Variants of a minibinder against a Nif11 domain-containing protein

The target is a Nif11 domain-containing protein from Clostridia.

Target sequence: MEGENMTFKQLFFRLYDRKITSGEMSFGQTGIRKDQFTKLCTEDGFVFSKEELTDICRRMGASEEEREALFEAASRFW

Starting binder sequence: MSLLEIAVKEFKEEYEKLLKDNKVMFILVMNELPDGKDAWVTIILMKEGDDSEDPDDNEPGFKLLFLRVNKEDKKAIEKMEKRYEKAIKEILQ

Predicted starting complex, target first:
Amino acid sequence: MEGENMTFKQLFFRLYDRKITSGEMSFGQTGIRKDQFTKLCTEDGFVFSKEELTDICRRMGASEEEREALFEAASRFW
Amino acid sequence: MSLLEIAVKEFKEEYEKLLKDNKVMFILVMNELPDGKDAWVTIILMKEGDDSEDPDDNEPGFKLLFLRVNKEDKKAIEKMEKRYEKAIKEILQ
């Protein structure tokens, strides 16, 4: 059950927790704007654009598997 | 309602007026993990009129804390509340 059919938000928060909560990097290094993160937290349908997500995943050091899952989940809204 | 849901609601009610009166944007949201046991709780505090495009963590008019909390763990919930109260105190002074 866990990890099965996870939403974009759930997948992204898992990545964020791994990189930011660990202290590995700061919010400022992610490339995410303050207003975007607010929307991510408060709007169920928010996803980054394809170009934004590409850059964010690169900056955050997402694994290939993490990036692919995020892209798949986000593509439904592109 | 879980213990975390109750705590988040009460925390928001407790601080909403104070932060509004001091012109601080106050977002407090809970997003559940798929396991049904934990949630991510996020506080965002931003001084109104702060038009900085700099997302630097050491910006004095902006606080963001993102925590994973077990919904029924009273001690973890209390720790979360103390950390969020500290962030509120810091942004107000």

All structures and binding changes here are computed predictions, not measurements.

Is the binder mutation Ile44His expected to increase affinity for the target? No; a large decrease is expected. Ile44, on the binder's second strand, rests against target Thr38, and the mutant finds no reliable binding position. A polar ring probably fits poorly where a branched hydrocarbon meets this helix.

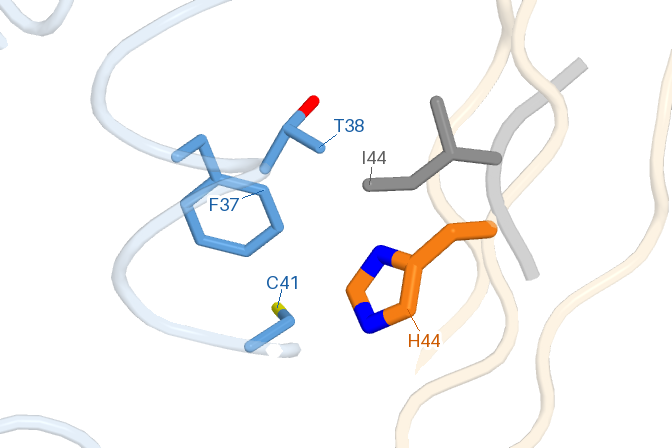
Ile44His beside target Phe37, Thr38 and Cys41, with the old side chain gray, the new one orange and target residues blue. Throughout, dashed lines are the polar contacts of just the one model drawn; the text follows the consensus of the predictions, so the two can differ.

How does Leu33Ala alter the interaction? It is predicted to be greatly enhanced, and this mutant becomes the parent sequence. Either loop residue only grazes target Gln10, so the benefit seems indirect. Binder Asn31 gains a hydrogen bond to the backbone of target Cys41, while binder Phe66 gains contact with target Phe37 and a backbone hydrogen bond to Thr21. Perhaps the smaller side chain lets the strands settle closer.

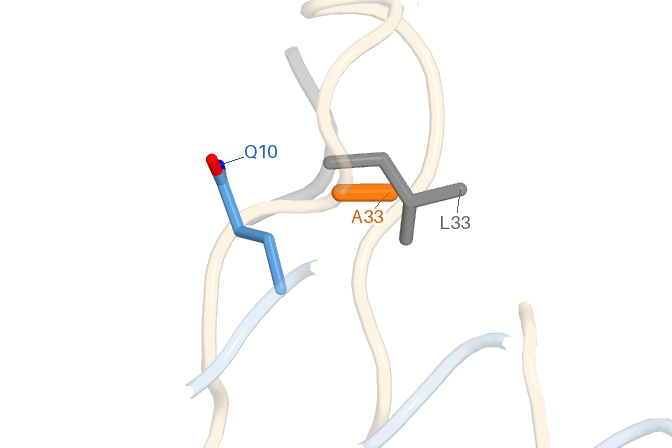
Leu33Ala beside target Gln10.

What is the effect of Met46Ala+Arg68Thr on affinity? Predicted affinity decreases. Thr68, on the binder's third strand, forms a hydrogen bond to target Asp17, but trimming Met46 removes second-strand packing against target Lys34. The bond to target Thr21 also goes. Neither mutation can be blamed alone.

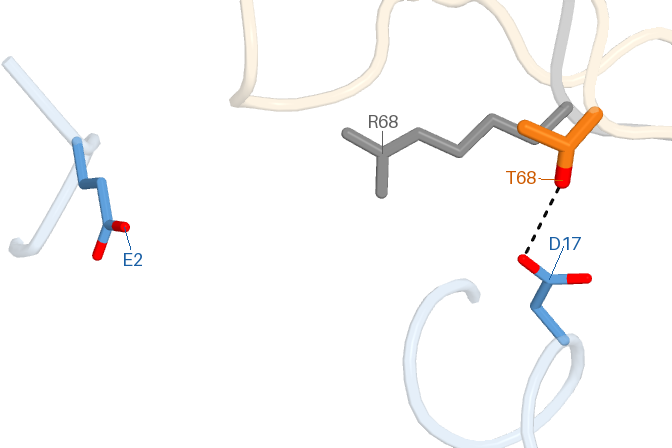
Arg68Thr beside target Glu2 and Asp17.

Can we order Asn31Phe+Phe66Trp without worrying about losing binding? No, binding is predicted to drop sharply, with no dependable placement on the target. In the parent sequence, Asn31 on the first strand hydrogen-bonds to target Lys9 and Cys41, and Phe66 on the third nestles among target Phe13, Tyr16 and Phe37. Phenylalanine cannot make asparagine's bonds, and tryptophan may be too large.

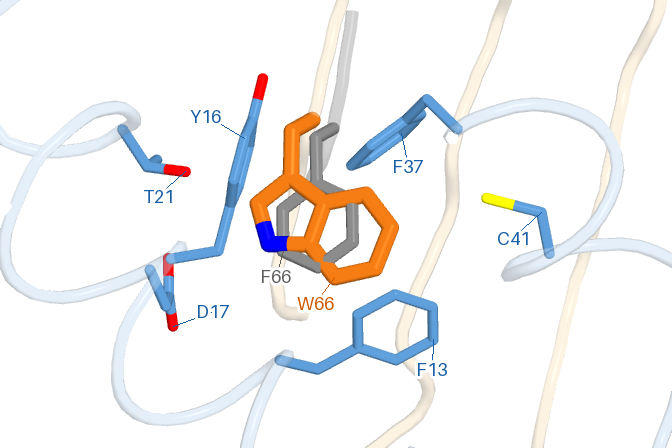
Phe66Trp, overlaid on the parent's pose, with target Phe13, Tyr16, Asp17 and Phe37.

With Glu32Pro, is binding tightened or loosened? Seemingly neither, in the prediction, so the parent sequence stays. This first-strand position hydrogen-bonds to target Gln10 through its backbone, and proline preserves that bond, suggesting that the side chain matters little.

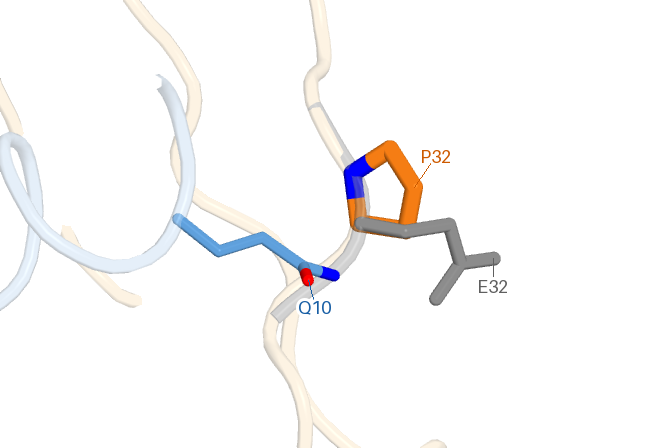
Glu32Pro beside target Gln10.

Is Asp57Lys+Leu64Ser expected to increase affinity? No; a large decrease is expected. Binder loop residue 57 loses contact with target Phe27. On the third strand, Leu64 covers target Phe27 and Phe37, whereas serine scarcely reaches Phe37. Uncovering these rings is plausibly costly, although binder Thr42 and Ile44 pick up contact with Phe37.

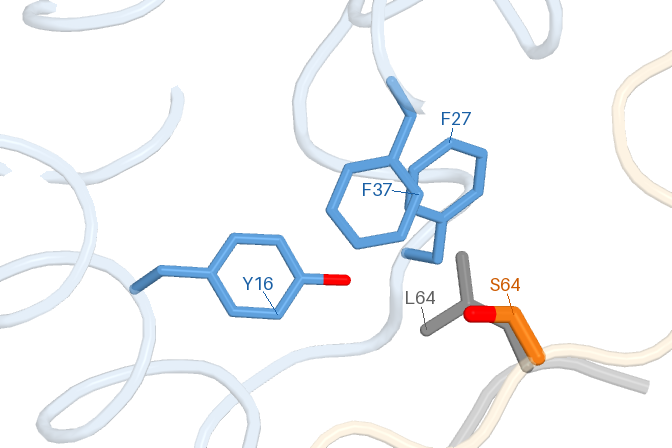
Leu64Ser beside target Tyr16, Phe27 and Phe37.

How does Phe66Arg alter the interaction? The modelled interaction is greatly diminished. Arginine still lies against target Phe13 and Tyr16 and adds a salt bridge with Asp17, but gives up Phe37 and Thr21. Binder Asn31 also loses target Lys9. A charge pair apparently cannot replace a ring in this aromatic cluster.

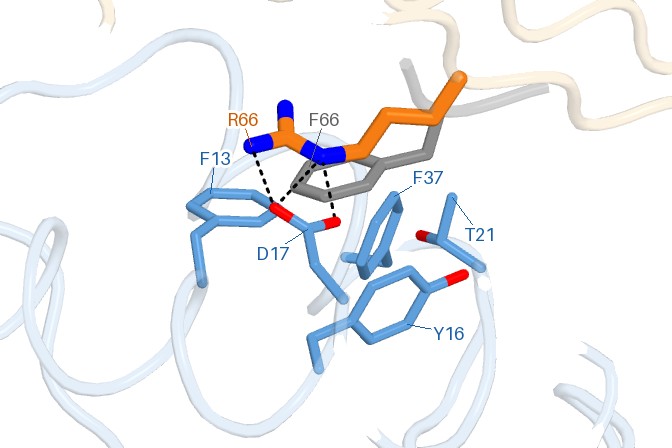
Phe66Arg among target Phe13, Tyr16, Asp17, Thr21 and Phe37.

What does Ser52Trp+Asp57Leu do to affinity? No discernible effect is predicted, and neither loop mutation is kept. Tryptophan leans on target Lys34 and Asp35, and leucine maintains contact with target Phe27. Binder Asp54, however, loses its backbone hydrogen bond to Lys34, so gains and losses may cancel.

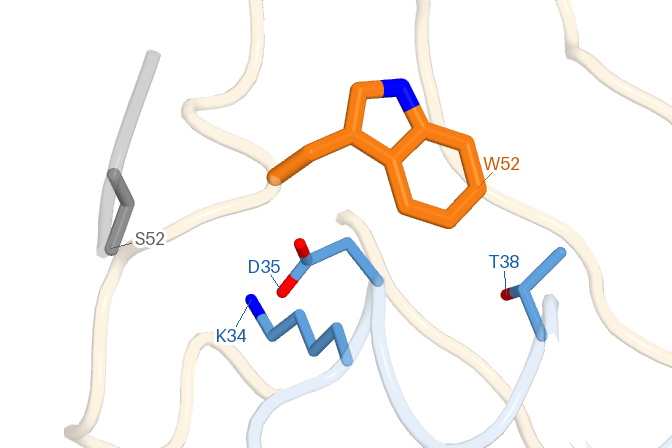
Ser52Trp with target Lys34, Asp35 and Thr38, the old binder overlaid on the new pose.

Can we order Asn31Phe+Phe66Tyr and count on keeping binding? No, a steep drop is predicted, and no convincing complex forms. Tyrosine adds only a hydroxyl to binder residue 66, so suspicion falls on Asn31Phe, shared with the earlier pair, though no mutant isolates it.

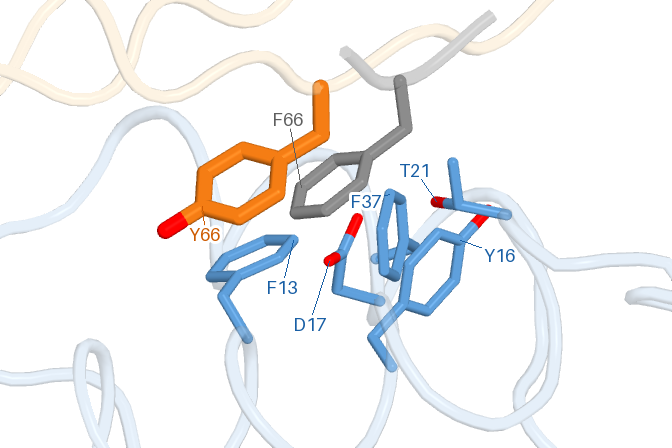
Phe66Tyr among target Phe13, Tyr16, Asp17, Thr21 and Phe37.

With Ile27Val+Ala33Ile, is binding tightened or loosened? Neither, by the look of the prediction, so the parent sequence stands. On the first strand, Ile27 presses against target Thr38, while the shorter valine only brushes target Thr38 and Thr42. Binder Ile33 makes no lasting contact. A new salt bridge from binder Arg68 to target Asp17 may offset lost bonds to target Gln10 and Thr21.

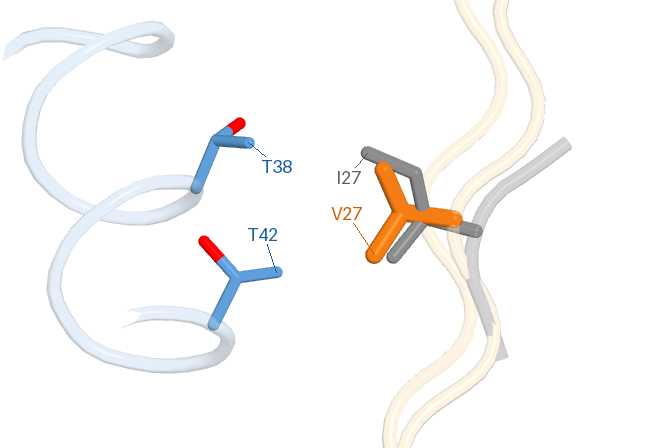
Ile27Val beside target Thr38 and Thr42.

Is Pro34Thr+Ile44Phe expected to increase affinity? No; a large decrease is expected, with no trustworthy binding position. In the parent sequence, loop residue Pro34 touches target Met6 and Gln10. Threonine may relax that loop, and phenylalanine, like histidine before it, may crowd target Thr38.

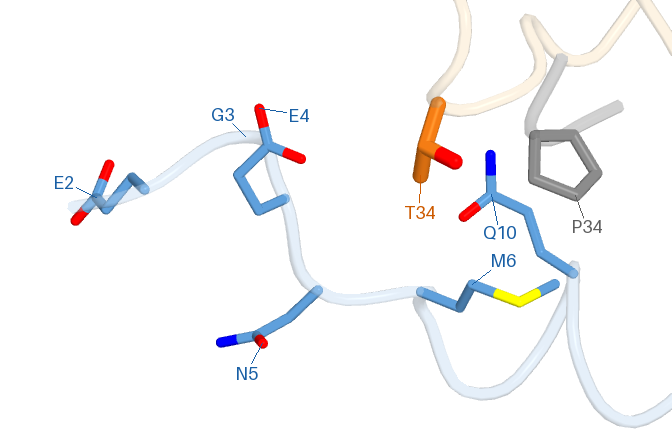
Pro34Thr near target Glu2 through Met6, and Gln10.

How does Leu64Tyr alter the interaction? It is predicted to be greatly diminished. Tyrosine retains contact with target Phe27 and Phe37 and even hydrogen-bonds to Tyr16, so its own contacts do not explain the loss. Its bulk may shift the binder, since Ile27 and Pro34 lose their packing against target Thr38 and Gln10, respectively.

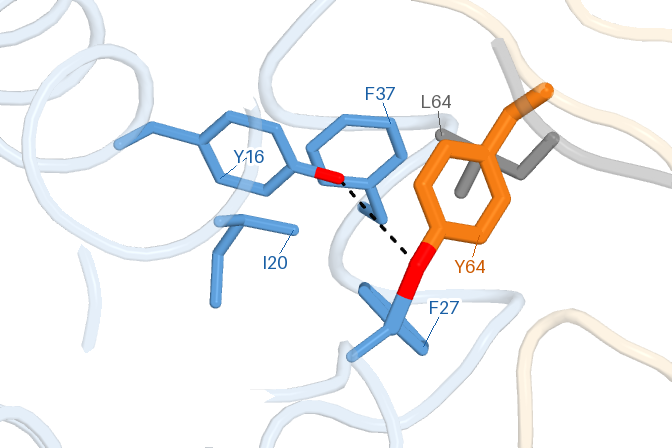
Leu64Tyr among target Tyr16, Ile20, Phe27 and Phe37.

What is the effect of Ile27Gln+Arg68Tyr on affinity? Computed affinity falls steeply. Glutamine gives up isoleucine's packing against target Thr38, tyrosine only skims target Asp17, and the bond to target Thr21 disappears. These modest changes do not fully explain so large a fall.

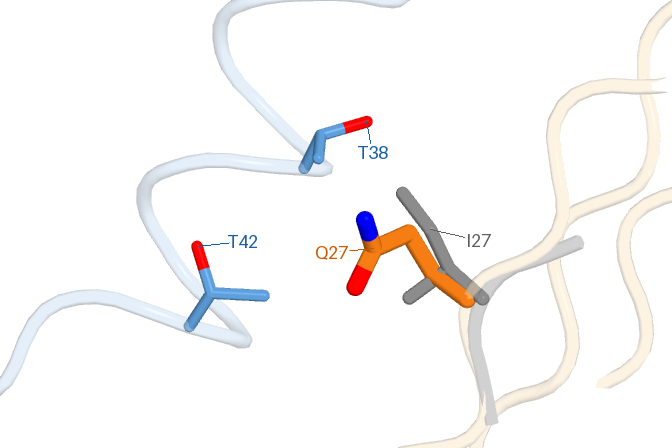
Ile27Gln beside target Thr38 and Thr42.

Can we order Arg68Glu without risking binding? No, binding is expected to drop. Arginine hardly touches target Asp17, but glutamate puts a negative charge near that acid, probably repelling it. Binder Phe66 also slips off target Phe37.

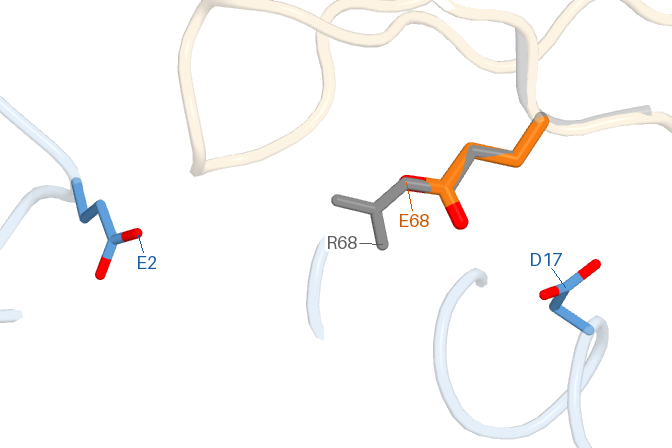
Arg68Glu beside target Glu2 and Asp17.

With Trp40Thr+Arg68Val, is binding tightened or loosened? Greatly loosened, according to the prediction, which cannot place the binder with confidence. Trp40, on the second strand, spreads across target Gln10, Phe13 and Arg14. Threonine cannot cover that much helix, a likely cause, though losing the arginine may contribute.

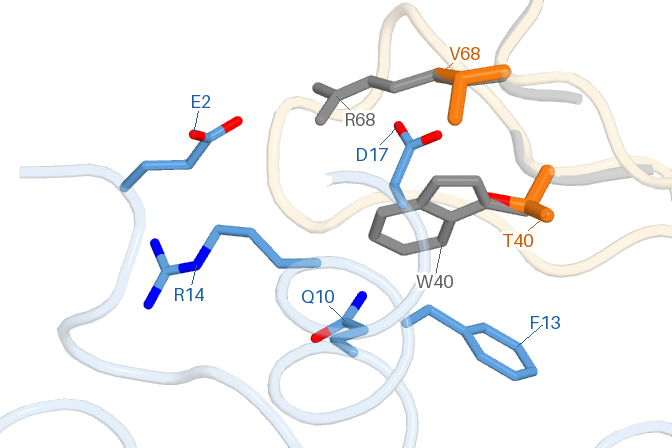
Trp40Thr+Arg68Val, overlaid on the parent's pose, with target Glu2, Gln10, Phe13, Arg14 and Asp17.

Is Arg68Lys expected to increase affinity? No; essentially no change is expected, and arginine stays. Lysine has the same glancing contact with target Asp17 and the same positive charge, consistent with charge explaining the glutamate result.

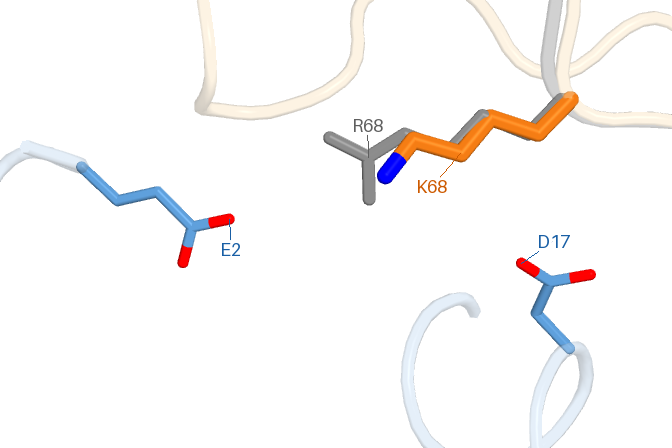
Arg68Lys beside target Glu2 and Asp17.

How does Phe62Ala alter the interaction? It leaves predicted binding about the same and is not carried forward. This third-strand ring lies against target Lys34, which alanine barely reaches. That contact seems dispensable, or is offset as binder Trp40 gains contact with target Asp17.

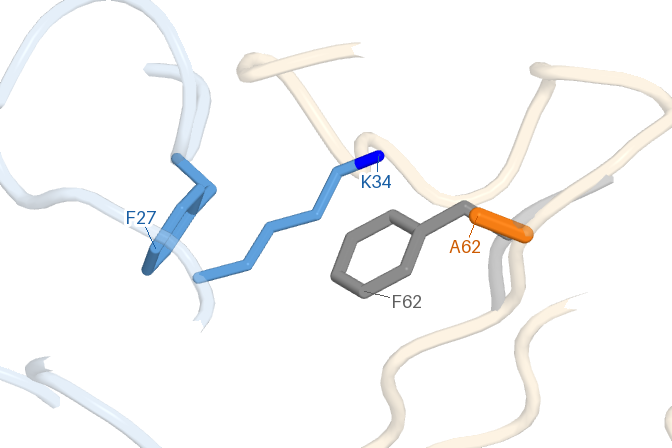
Phe62Ala beside target Phe27 and Lys34.

What does Ile27Val+Asp54Ser do to affinity? Predicted affinity increases, and both mutations enter the parent sequence. Valine again eases off target Thr38. In the binder's loop, Ser54 makes a backbone-to-backbone hydrogen bond with target Lys34, Ser52 gains such bonds with target Lys34 and Asp35, and Asp50 gains a salt bridge with that lysine. This suggests a better-seated loop, although Asp54Ser is not tested alone.

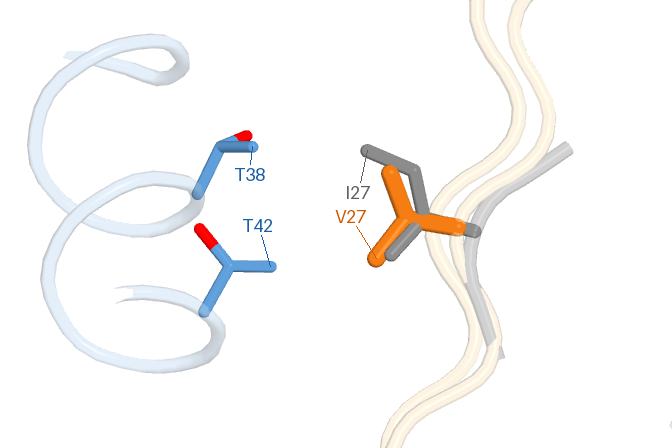
Ile27Val beside target Thr38 and Thr42.

Can we order Asn31Tyr+Phe62Glu without worrying about losing binding? No, predicted binding drops sharply. Tyrosine preserves asparagine's contacts, and glutamate forms a salt bridge with target Lys34, but the new bonds from binder Asp50 and Ser52 vanish. Glutamate may compete with the loop for that lysine, or tyrosine's bulk may shift the binder.

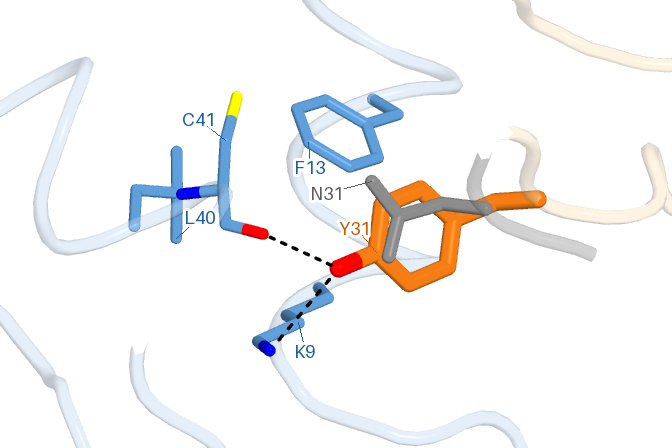
Asn31Tyr among target Lys9, Phe13, Leu40 and Cys41.

The best design overall carries Ile27Val+Leu33Ala+Asp54Ser. It has a confidently modelled interface and is predicted to bind far better than the start.

Final binder sequence: MSLLEIAVKEFKEEYEKLLKDNKVMFVLVMNEAPDGKDAWVTIILMKEGDDSESPDDNEPGFKLLFLRVNKEDKKAIEKMEKRYEKAIKEILQ

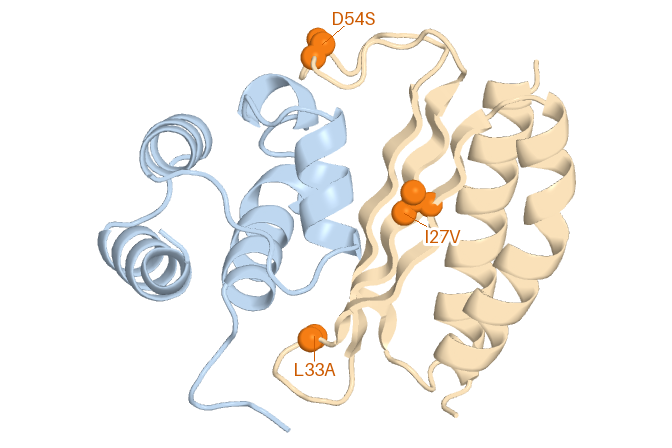
The final complex, with the target pale blue, the binder pale orange and side chains that differ from the start as orange spheres.

What, then, does this target want from a binder? The predictions favor hydrophobic side chains of the proper size along the binder's strands: phenylalanine at 66 among target Phe13, Tyr16 and Phe37, leucine at 64 over target Phe27 and Phe37, and isoleucine at 44 against target Thr38. Paired mutations also suggest keeping a broad ring at 40 and a compact hydrogen-bonding asparagine at 31. In the loops, the predictions favor a small alanine at 33 and, alongside valine at 27, serine at 54, with the backbone bonded to target Lys34 and Asp35.

They disfavor rings at binder positions 31 and 44, tyrosine at 64, arginine at 66 and a negative charge at 68. An added hydrogen bond or salt bridge is no assurance of better predicted binding when the surrounding packing suffers.